Designing a nanobody against a bacterial lipocalin-like protein

The site on this target, a bacterial lipocalin-like domain-containing protein, poses a problem of mixed chemistry. Its strands and loops place nonpolar side chains close to lysine, arginine and small polar groups. A binder has to cover such a surface while paying for the water it strips from each charge and hydroxyl.

Target sequence: MADVLNILASNYRTVGENVSLTTGKYVNVDPDVFEGTWSGKYANQKPFSITISNVNGFRAKAKYQYGTTIKYQEVLIKNNGFRVGDSKFVLTKTGTAQVSTVMSDPATGASTLETAYVHQR

Starting nanobody (VHH) sequence: QLQLQESGPGLVKPSETLSLTCTVSGGSIIIFGYYWSWIRQPPGKGLEWIGHIELGGSTNYNPSLKNRVTISVDTSKNQFSLKLSSVTAADTAVYYCARIDEETDEIDSRGQGTLVTVSS

Predicted complex (target, then binder):
Amino acid sequence: MADVLNILASNYRTVGENVSLTTGKYVNVDPDVFEGTWSGKYANQKPFSITISNVNGFRAKAKYQYGTTIKYQEVLIKNNGFRVGDSKFVLTKTGTAQVSTVMSDPATGASTLETAYVHQR
Amino acid sequence: QLQLQESGPGLVKPSETLSLTCTVSGGSIIIFGYYWSWIRQPPGKGLEWIGHIELGGSTNYNPSLKNRVTISVDTSKNQFSLKLSSVTAADTAVYYCARIDEETDEIDSRGQGTLVTVSS
Repeated sequence: MADVLNILASNYRTVGENVSLTTGKYVNVDPDVFEGTWSGKYANQKPFSITISNVNGFRAKAKYQYGTTIKYQEVLIKNNGFRVGDSKFVLTKTGTAQVSTVMSDPATGASTLETAYVHQR
Repeated sequence: QLQLQESGPGLVKPSETLSLTCTVSGGSIIIFGYYWSWIRQPPGKGLEWIGHIELGGSTNYNPSLKNRVTISVDTSKNQFSLKLSSVTAADTAVYYCARIDEETDEIDSRGQGTLVTVSS
């Protein structure tokens, strides 16, 4: 039997190239828009930050820091956003971004989405 | 195994809103890296992408349908949904929900499909 998932995925990419999804391709970004330390607080009032550096084209280095948790990754920027660790960073306007983080409860295994705004320094 | 299942009315009157829900089981919708997608196949025609939503709320819609489509996610119910307004007979199709891997653009999982007929 033909793999229906592969057939749909092929059509999805074709439709994506003909519709708004092609606007989500990787394109070069302005380093000054992204570079810096972006600081915010979660609902529990504890601070966190994302430091973006070495932006070159659509590539960058991102450091997520929340308490003793530090995640350092090379990231790819698409649609003014990227993922680092369990978080998604999306620029919303100059100097302001939304960070959404998947939080897991170790006792139950349940996941929740926590959203906060961060500001560039 | 992740499973997706479409639900909603199979018959919708012209000019009304088509509303479908995709229920995700065997896994959580609260995960990054995927497009939560709606695709349809009108009778005798090829597949047409309707749009998708990402965790966090970002949406992207087929421009030919853009002003009529709303896709939303309800993380508390592990569901995402489609609303297509102002339907006509041209909107009669088999509707599929699917999870698309963001990095490969391949369908990772899909529903069985549900026929929606637009008719008086």

Every structure and outcome here comes from prediction rather than measurement. Residues are numbered sequentially along each chain, not by an antibody scheme. Each round makes one or more replacements in the parent sequence, meaning the best design so far, and compares the variant with that parent.

Round 1. The binder carrying I107M and S109D, both in CDR3, is predicted to bind about as well as the parent sequence. Binder Ile107 rests against target Leu5 and Leu8, whereas the more flexible methionine finds no lasting partner, and binder Arg110 also loses its contact with Leu5. Position 109 has no stable contact as serine or aspartate. The packing lost here seems to contribute little, and the parent is kept.

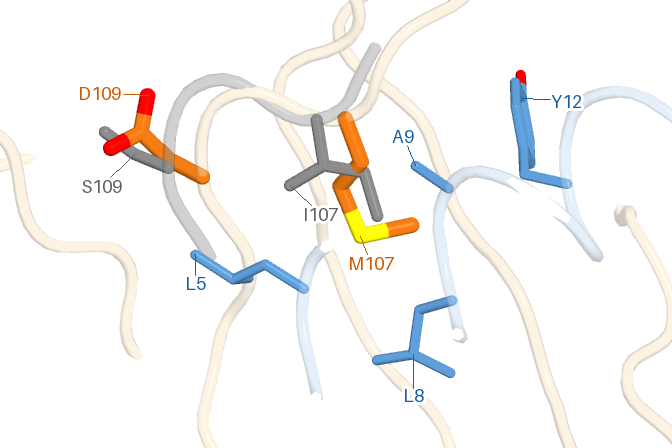
The I107M and S109D replacements near target Leu5, Leu8, Ala9 and Tyr12, with old side chains in gray, new ones in orange and target residues in blue. Throughout, dashed lines are the polar contacts of just the one model drawn; the text counts only contacts that most of the models share.

Round 2. The CDR3 replacements I100V and D108Y make no real difference to predicted complex formation. Binder Ile100 touches target Tyr12, while the shorter valine touches target Leu21, and binder Glu102 gains a backbone hydrogen bond to target Lys78. Neither residue at 108 engages the target steadily. One nonpolar contact appears to substitute for another, and neither replacement is adopted.

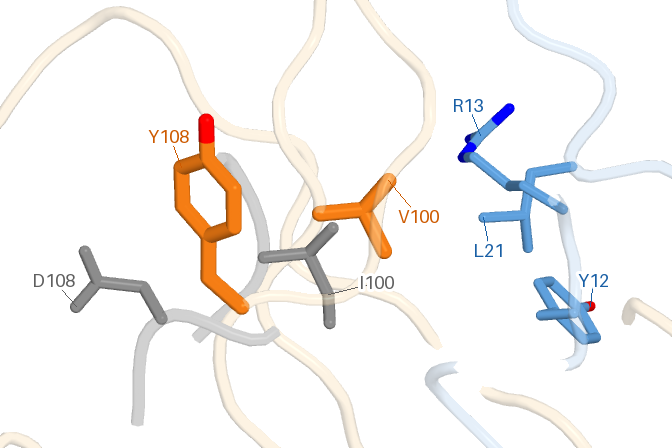
The I100V and D108Y replacements with target Tyr12, Arg13 and Leu21.

Round 3. Taken together, F32S in CDR1 and S109T in CDR3 appear to disfavor predicted binding strongly. In the parent, binder Phe32 lies against target Arg83, Asp86, Ser87, Lys88, Ser100 and Val102, while Ser109 has no regular partner. The variant cannot be placed reliably on the target. A small polar serine probably leaves uncovered the surface that the ring shields, although this pair does not separate the two effects. The parent stands.

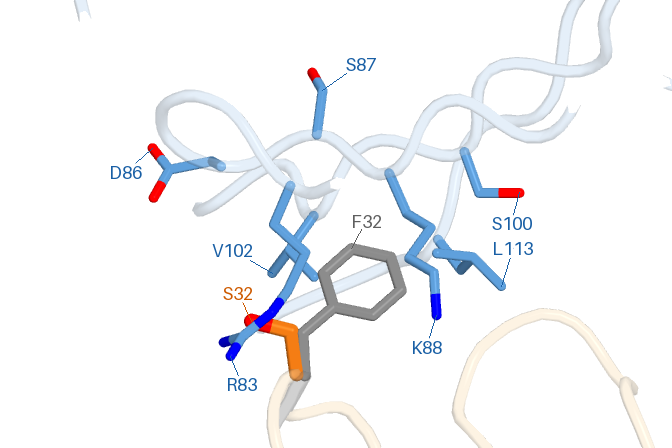
The F32S replacement, laid onto the parent's pose, among target Arg83, Asp86, Lys88 and Val102.

Round 4. It seems that I30Y in CDR1 and N60Y in CDR2, when placed in the parent, are unfavorable to modelled binding. Binder Ile30 fits against target Val102, Ser111 and Thr112, and binder Asn60 only grazes target Leu21 and Thr23. Either site may lack room for a tyrosine ring, but the variant gives no dependable arrangement from which to judge. Both replacements are dropped.

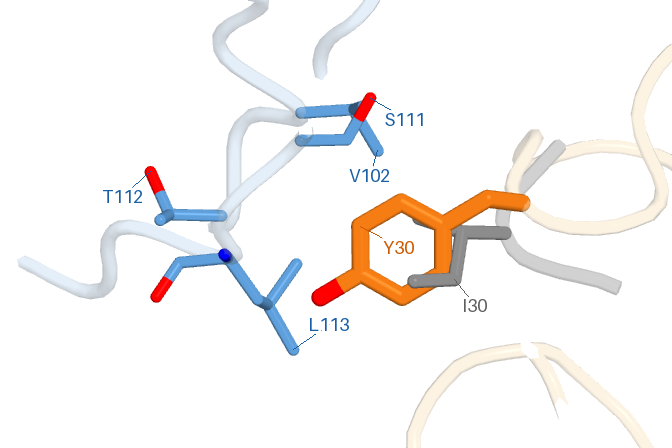
The I30Y replacement beside target Val102, Ser111, Thr112 and Leu113.

Round 5. With F32P alone, the binder falls far below the parent in predicted binding. No convincing complex emerges, and this time the loss belongs to position 32. Proline lacks the reach of phenylalanine toward target Lys88 and Val102, and it also restricts the backbone, so lost packing and a distorted CDR1 are both plausible causes. The parent is unchanged.

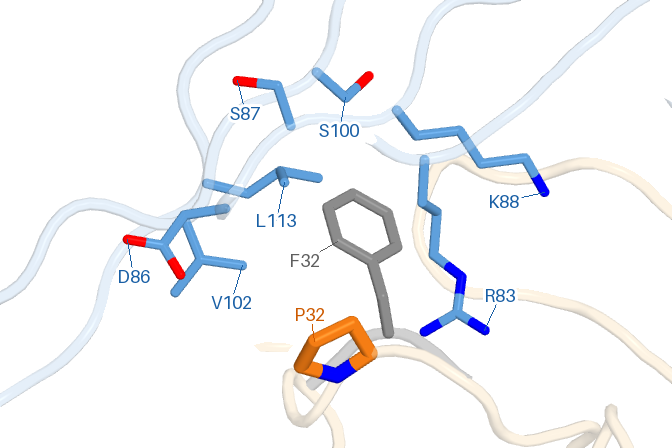
The F32P replacement, superimposed on the parent's pose, with target Asp86, Ser87, Lys88 and Val102.

Round 6. For the CDR1 pair F32G and Y35A, the computed consequence is a large loss in binding. Glycine removes the whole side chain at 32, and alanine removes the group with which binder Tyr35 can hydrogen-bond to target Lys78. The variant has no well-defined position on the target. Lost packing and a looser loop may both contribute, and the pair is discarded.

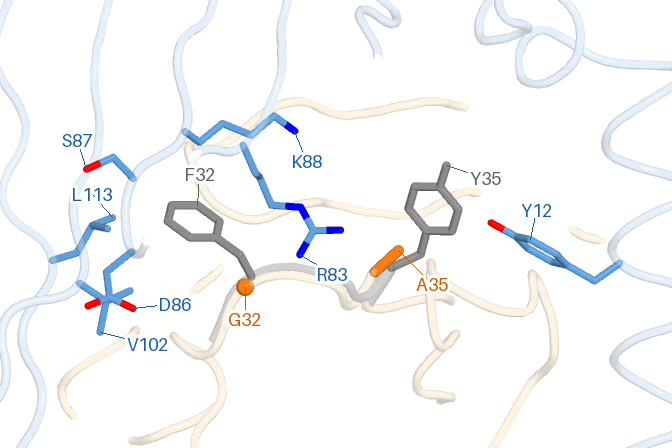
The F32G and Y35A replacements, laid onto the parent's pose, with target Tyr12, Arg83, Lys88 and Val102.

Round 7. On its own, Y35L appears neutral for predicted binding. Leucine gives up the hydrogen bond to target Lys78 and makes no persistent contact in its place. The binder shifts, and its Asp105 comes to touch target Thr22. That hydrogen bond therefore seems dispensable, or at least easily compensated. With no gain, the parent keeps Tyr35.

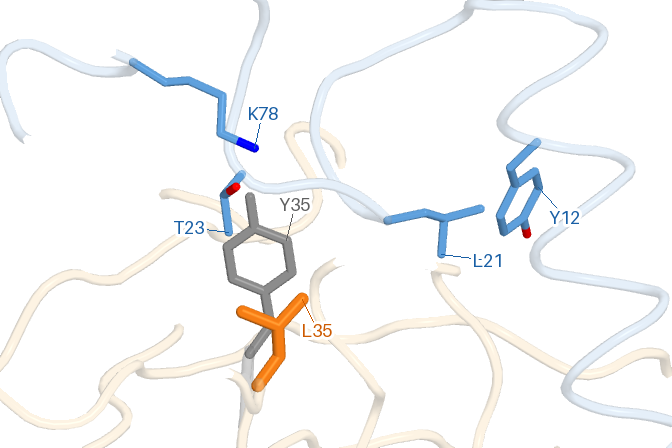
The Y35L replacement with target Tyr12, Leu21, Thr23 and Lys78.

Round 8. Placed in the parent, L55W in CDR2 and I107W in CDR3 seem highly unfavorable to modelled binding. Binder Leu55 meets target Leu113, and binder Ile107 meets target Leu5 and Leu8. Tryptophan is also hydrophobic, but its broad, rigid ring may not fit where these aliphatic chains do. The variant's placement is too uncertain to show which site is responsible, and the parent is retained.

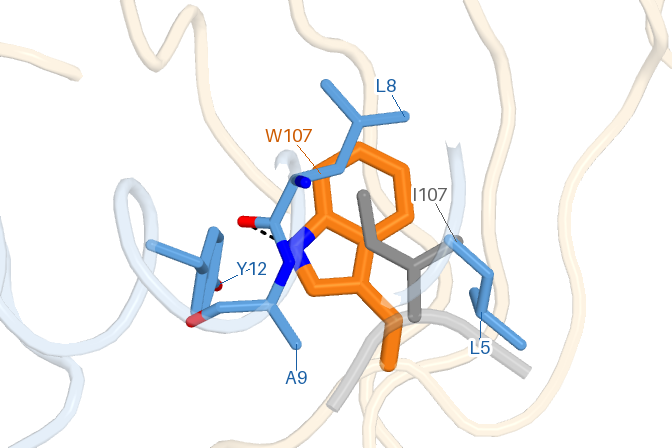
The I107W replacement near target Leu5, Leu8, Ala9 and Tyr12.

Round 9. The binder carrying L55N and T104Q is predicted to underperform the parent by a wide margin. Asparagine is close to leucine in size but would present a polar amide to target Leu113. Binder Thr104, in CDR3, makes a backbone hydrogen bond to target Arg13, a kind of bond that often survives a side-chain change. Suspicion thus leans toward position 55, but there is neither a trustworthy complex nor a single replacement to confirm it. Neither change is kept.

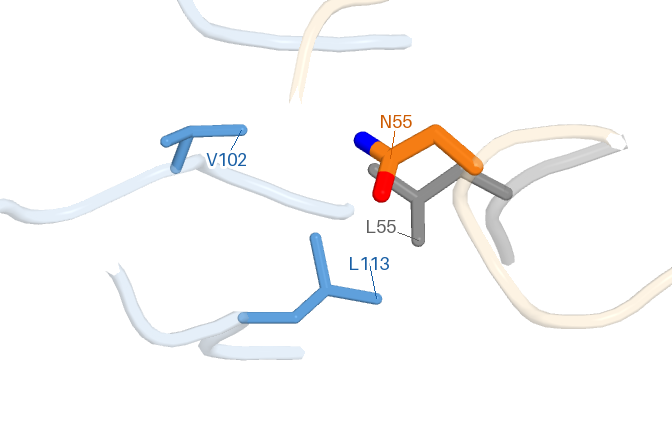
The L55N replacement beside target Val102 and Leu113.

Round 10. The consequence of Y35A alone is a loss in predicted binding. The variant settles into no clear binding mode and is set aside. Both alanine and leucine forgo the hydrogen bond to target Lys78, yet leucine is tolerated in round 7. We can infer that bulk at binder position 35 matters more than the hydroxyl, perhaps because it supports the neighboring loops.

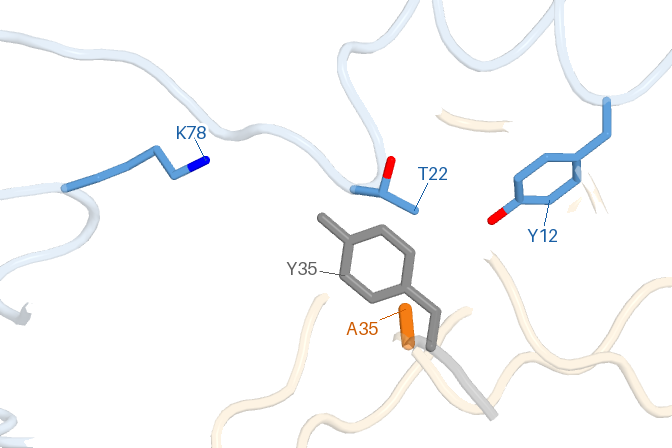
The Y35A replacement with target Tyr12, Thr22 and Lys78.

Round 11. Taken by itself, F32A appears to weaken computed binding severely. Again the binder cannot be positioned with confidence. Alanine has neither the polarity of serine nor the unusual backbone behavior of proline and glycine, so the simplest shared explanation is missing nonpolar volume over target Asp86, Ser87, Lys88 and Val102. The parent stays.

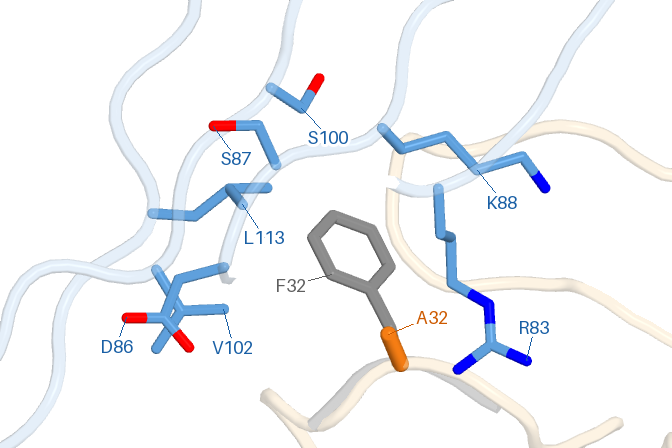
The F32A replacement, overlaid on the parent's pose, among target Asp86, Ser87, Lys88 and Val102.

Round 12. It seems that the CDR2 replacements L55Y and Y61D are very unfavorable to predicted binding. Tyrosine puts a larger, partly polar ring where binder Leu55 touches target Leu113. Binder Tyr61 has no consistent target contact, though a charge there could disturb the nanobody itself. No reliable complex results, and the pair is rejected. Every variant so far that alters Leu55 fares much worse, but each also carries a second replacement.

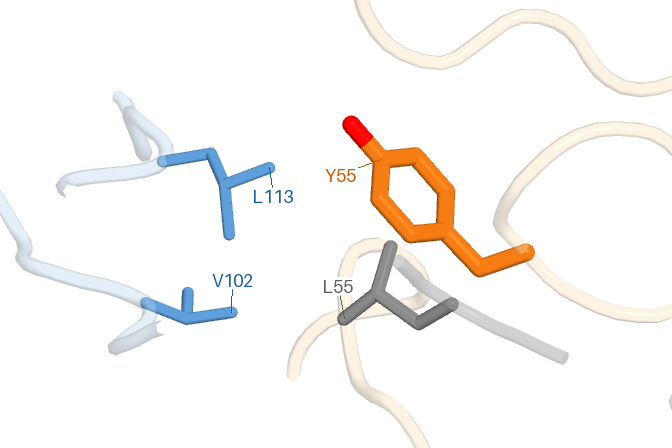
The L55Y replacement next to target Val102 and Leu113.

Round 13. Carrying G33Y in CDR1, the binder is expected to bind far less well than the parent. Binder Gly33 only brushes target Arg83, and the tyrosine variant has no credible placement. A residue with little contact can still be hard to replace: glycine may allow a close approach, or a backbone shape that positions its neighbor at 32. Gly33 is kept.

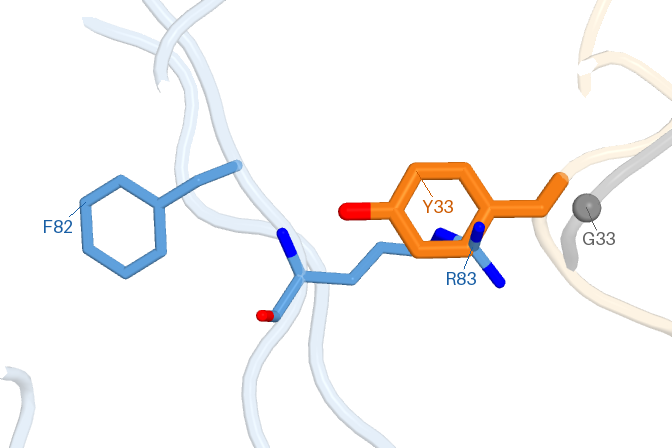
The G33Y replacement, laid onto the parent's pose, by target Phe82 and Arg83.

Round 14. For S58I in CDR2 with E103D in CDR3, the predicted consequence is a gain in binding. Binder Ser58 has no steady partner, whereas isoleucine reaches the nonpolar side chain of target Val90. Binder Asp103 keeps the salt bridge to target Arg83 on a shorter tether. As the binder shifts, target Lys78 gains a backbone hydrogen bond with binder Glu102 and a salt bridge with binder Asp105, while binder Phe32 and Ile107 lose touch with target Arg83 and Leu8, respectively. New packing and better charge pairing may both help. Both replacements are carried forward in the new parent sequence.

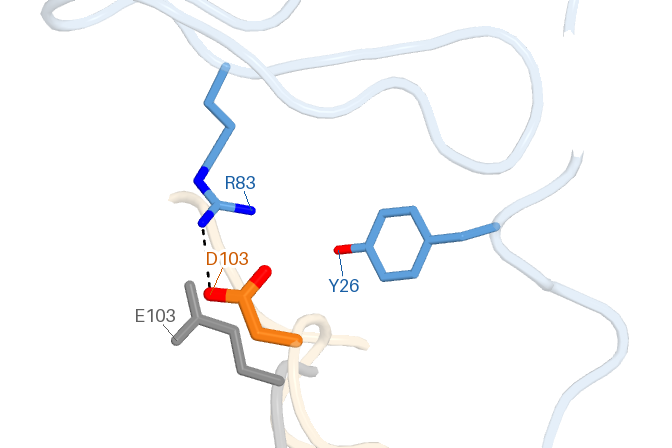
The E103D replacement with target Tyr26 and Arg83.

Round 15. On its own, I58T appears to disfavor modelled binding. Threonine is branched like isoleucine but smaller and more polar, and it scarcely reaches target Val90. The framework contacts also move, with binder Trp49 exchanging target Leu21 for Tyr12 and binder Leu47 meeting target Ile7 and Asn11. The result suggests that nonpolar contact with Val90 is useful, and Ile58 stays.

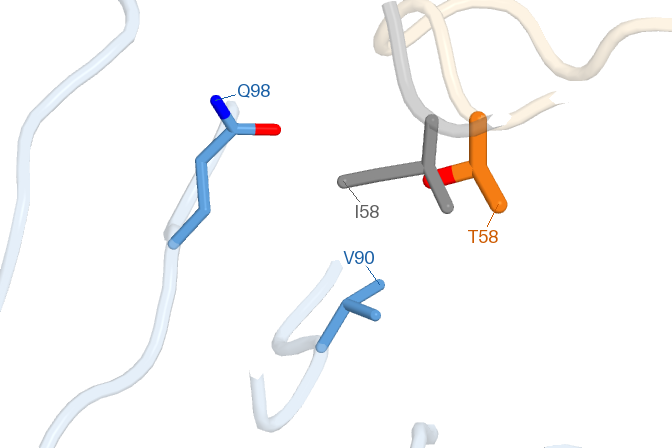
The I58T replacement beside target Val90 and Gln98.

Round 16. When placed in the parent, D103K seems unfavorable to predicted binding. The charge reversal removes the salt bridge to target Arg83, and the lysine finds no other lasting partner. In the shifted complex, binder Asp105 loses its bridge to target Lys78, and binder Phe32 trades target Leu113 for Arg83. Since both glutamate and aspartate pair with that arginine, an acid probably suits position 103. Asp103 is retained.

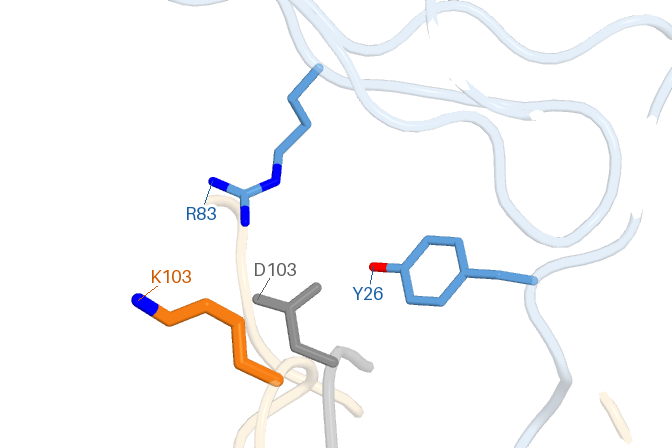
The D103K replacement with target Tyr26 and Arg83.

Round 17. The binder carrying I58W and T104E roughly matches the parent in computed binding. Binder Trp58 extends the contact from target Val90 to Lys88 and Gln98. Binder Glu104 makes a backbone hydrogen bond to target Arg13, which Thr104 no longer makes in this parent. With the accompanying shift, binder Phe32 regains target Arg83 and binder Tyr35 bonds to target Lys78, but binder Gly56 loses its backbone hydrogen bond to Gln98. The contacts do not fully explain why these additions bring no gain, and the parent is kept.

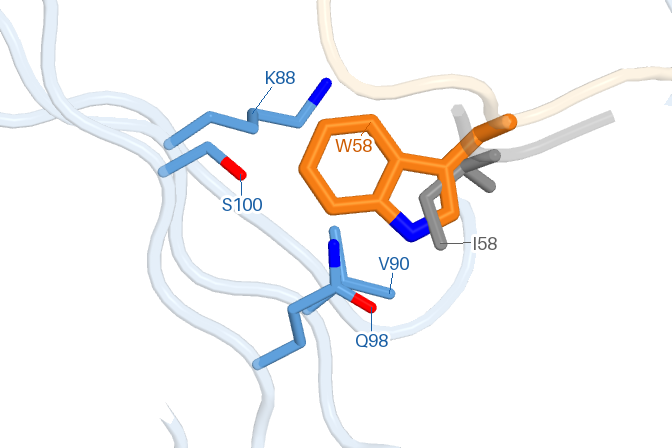
The I58W replacement among target Lys88, Val90, Gln98 and Ser100.

Round 18. The replacement F32L brings a gain in predicted complex formation. Leucine keeps the contacts with target Asp86, Ser87, Lys88 and Val102 and gives up those with Ser100, Thr101 and Leu113. The binder shifts so that its Ile30 meets target Thr112 and its Glu102 lies against target Arg83. Given the losses with alanine and proline, this position seems to need a substantial nonpolar side chain, though not an aromatic one, and the more compact leucine may let its neighbors settle better. Leu32 is carried forward.

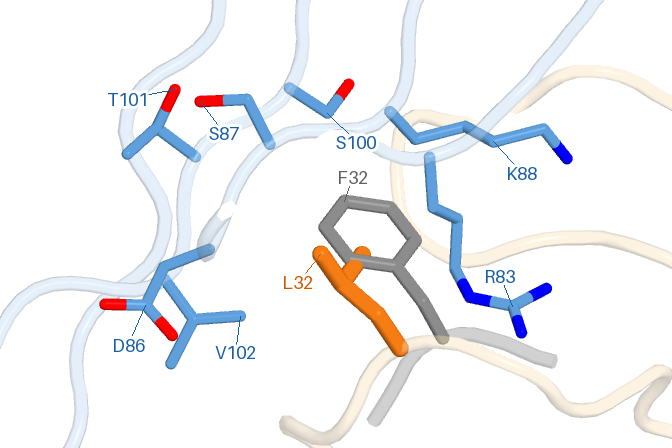
The F32L replacement with target Arg83, Asp86, Ser87, Lys88 and Val102.

The best design overall combines F32L, S58I and E103D. It is predicted to bind far better than the starting nanobody, although confidence in its modelled interface is only moderate.

Final sequence: QLQLQESGPGLVKPSETLSLTCTVSGGSIIILGYYWSWIRQPPGKGLEWIGHIELGGITNYNPSLKNRVTISVDTSKNQFSLKLSSVTAADTAVYYCARIDEDTDEIDSRGQGTLVTVSS

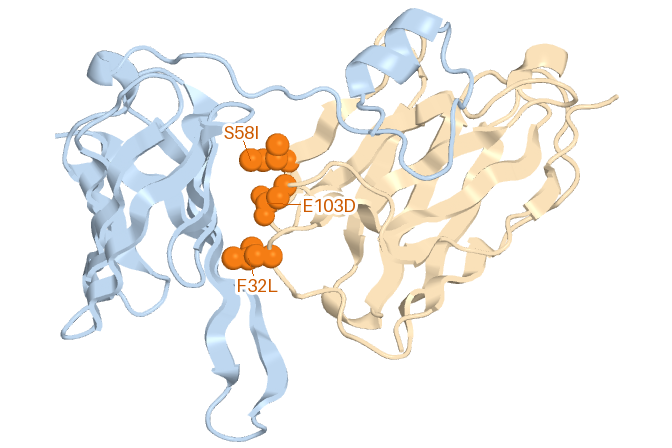
The whole final complex, with the target in pale blue, the binder in pale orange and the side chains changed by F32L, S58I and E103D as orange spheres.

What does this target want from a binder? The predictions favor medium-sized aliphatic side chains against its strands. Binder Leu32 covers the surface around target Lys88 and Val102, and binder Ile58 covers target Val90 and Gln98. Binder Ile30 and Leu55, against target Val102 and Leu113 respectively, also look worth preserving, though that evidence comes only from paired replacements.

Around this packing, the predictions favor acids facing the target's basic residues. In the final model, binder Glu54 pairs with target Lys88, binder Glu102 with Arg83 and Lys88, binder Asp103 with Arg83, and binder Asp105 with Lys78. Of these, only position 103 is tested directly. The binder also seems well served by glycine at 33 and a bulky residue such as tyrosine or leucine at 35, while its positions 100 and 107 to 109 tolerate some change.

The predictions argue against a small residue or proline at binder position 32, a large ring at 33, alanine at 35, a small polar residue at 58 and a positive charge at 103. They give no reason to enlarge the aliphatic contact residues into aromatic ones, which suggests that fit matters more than size on this surface.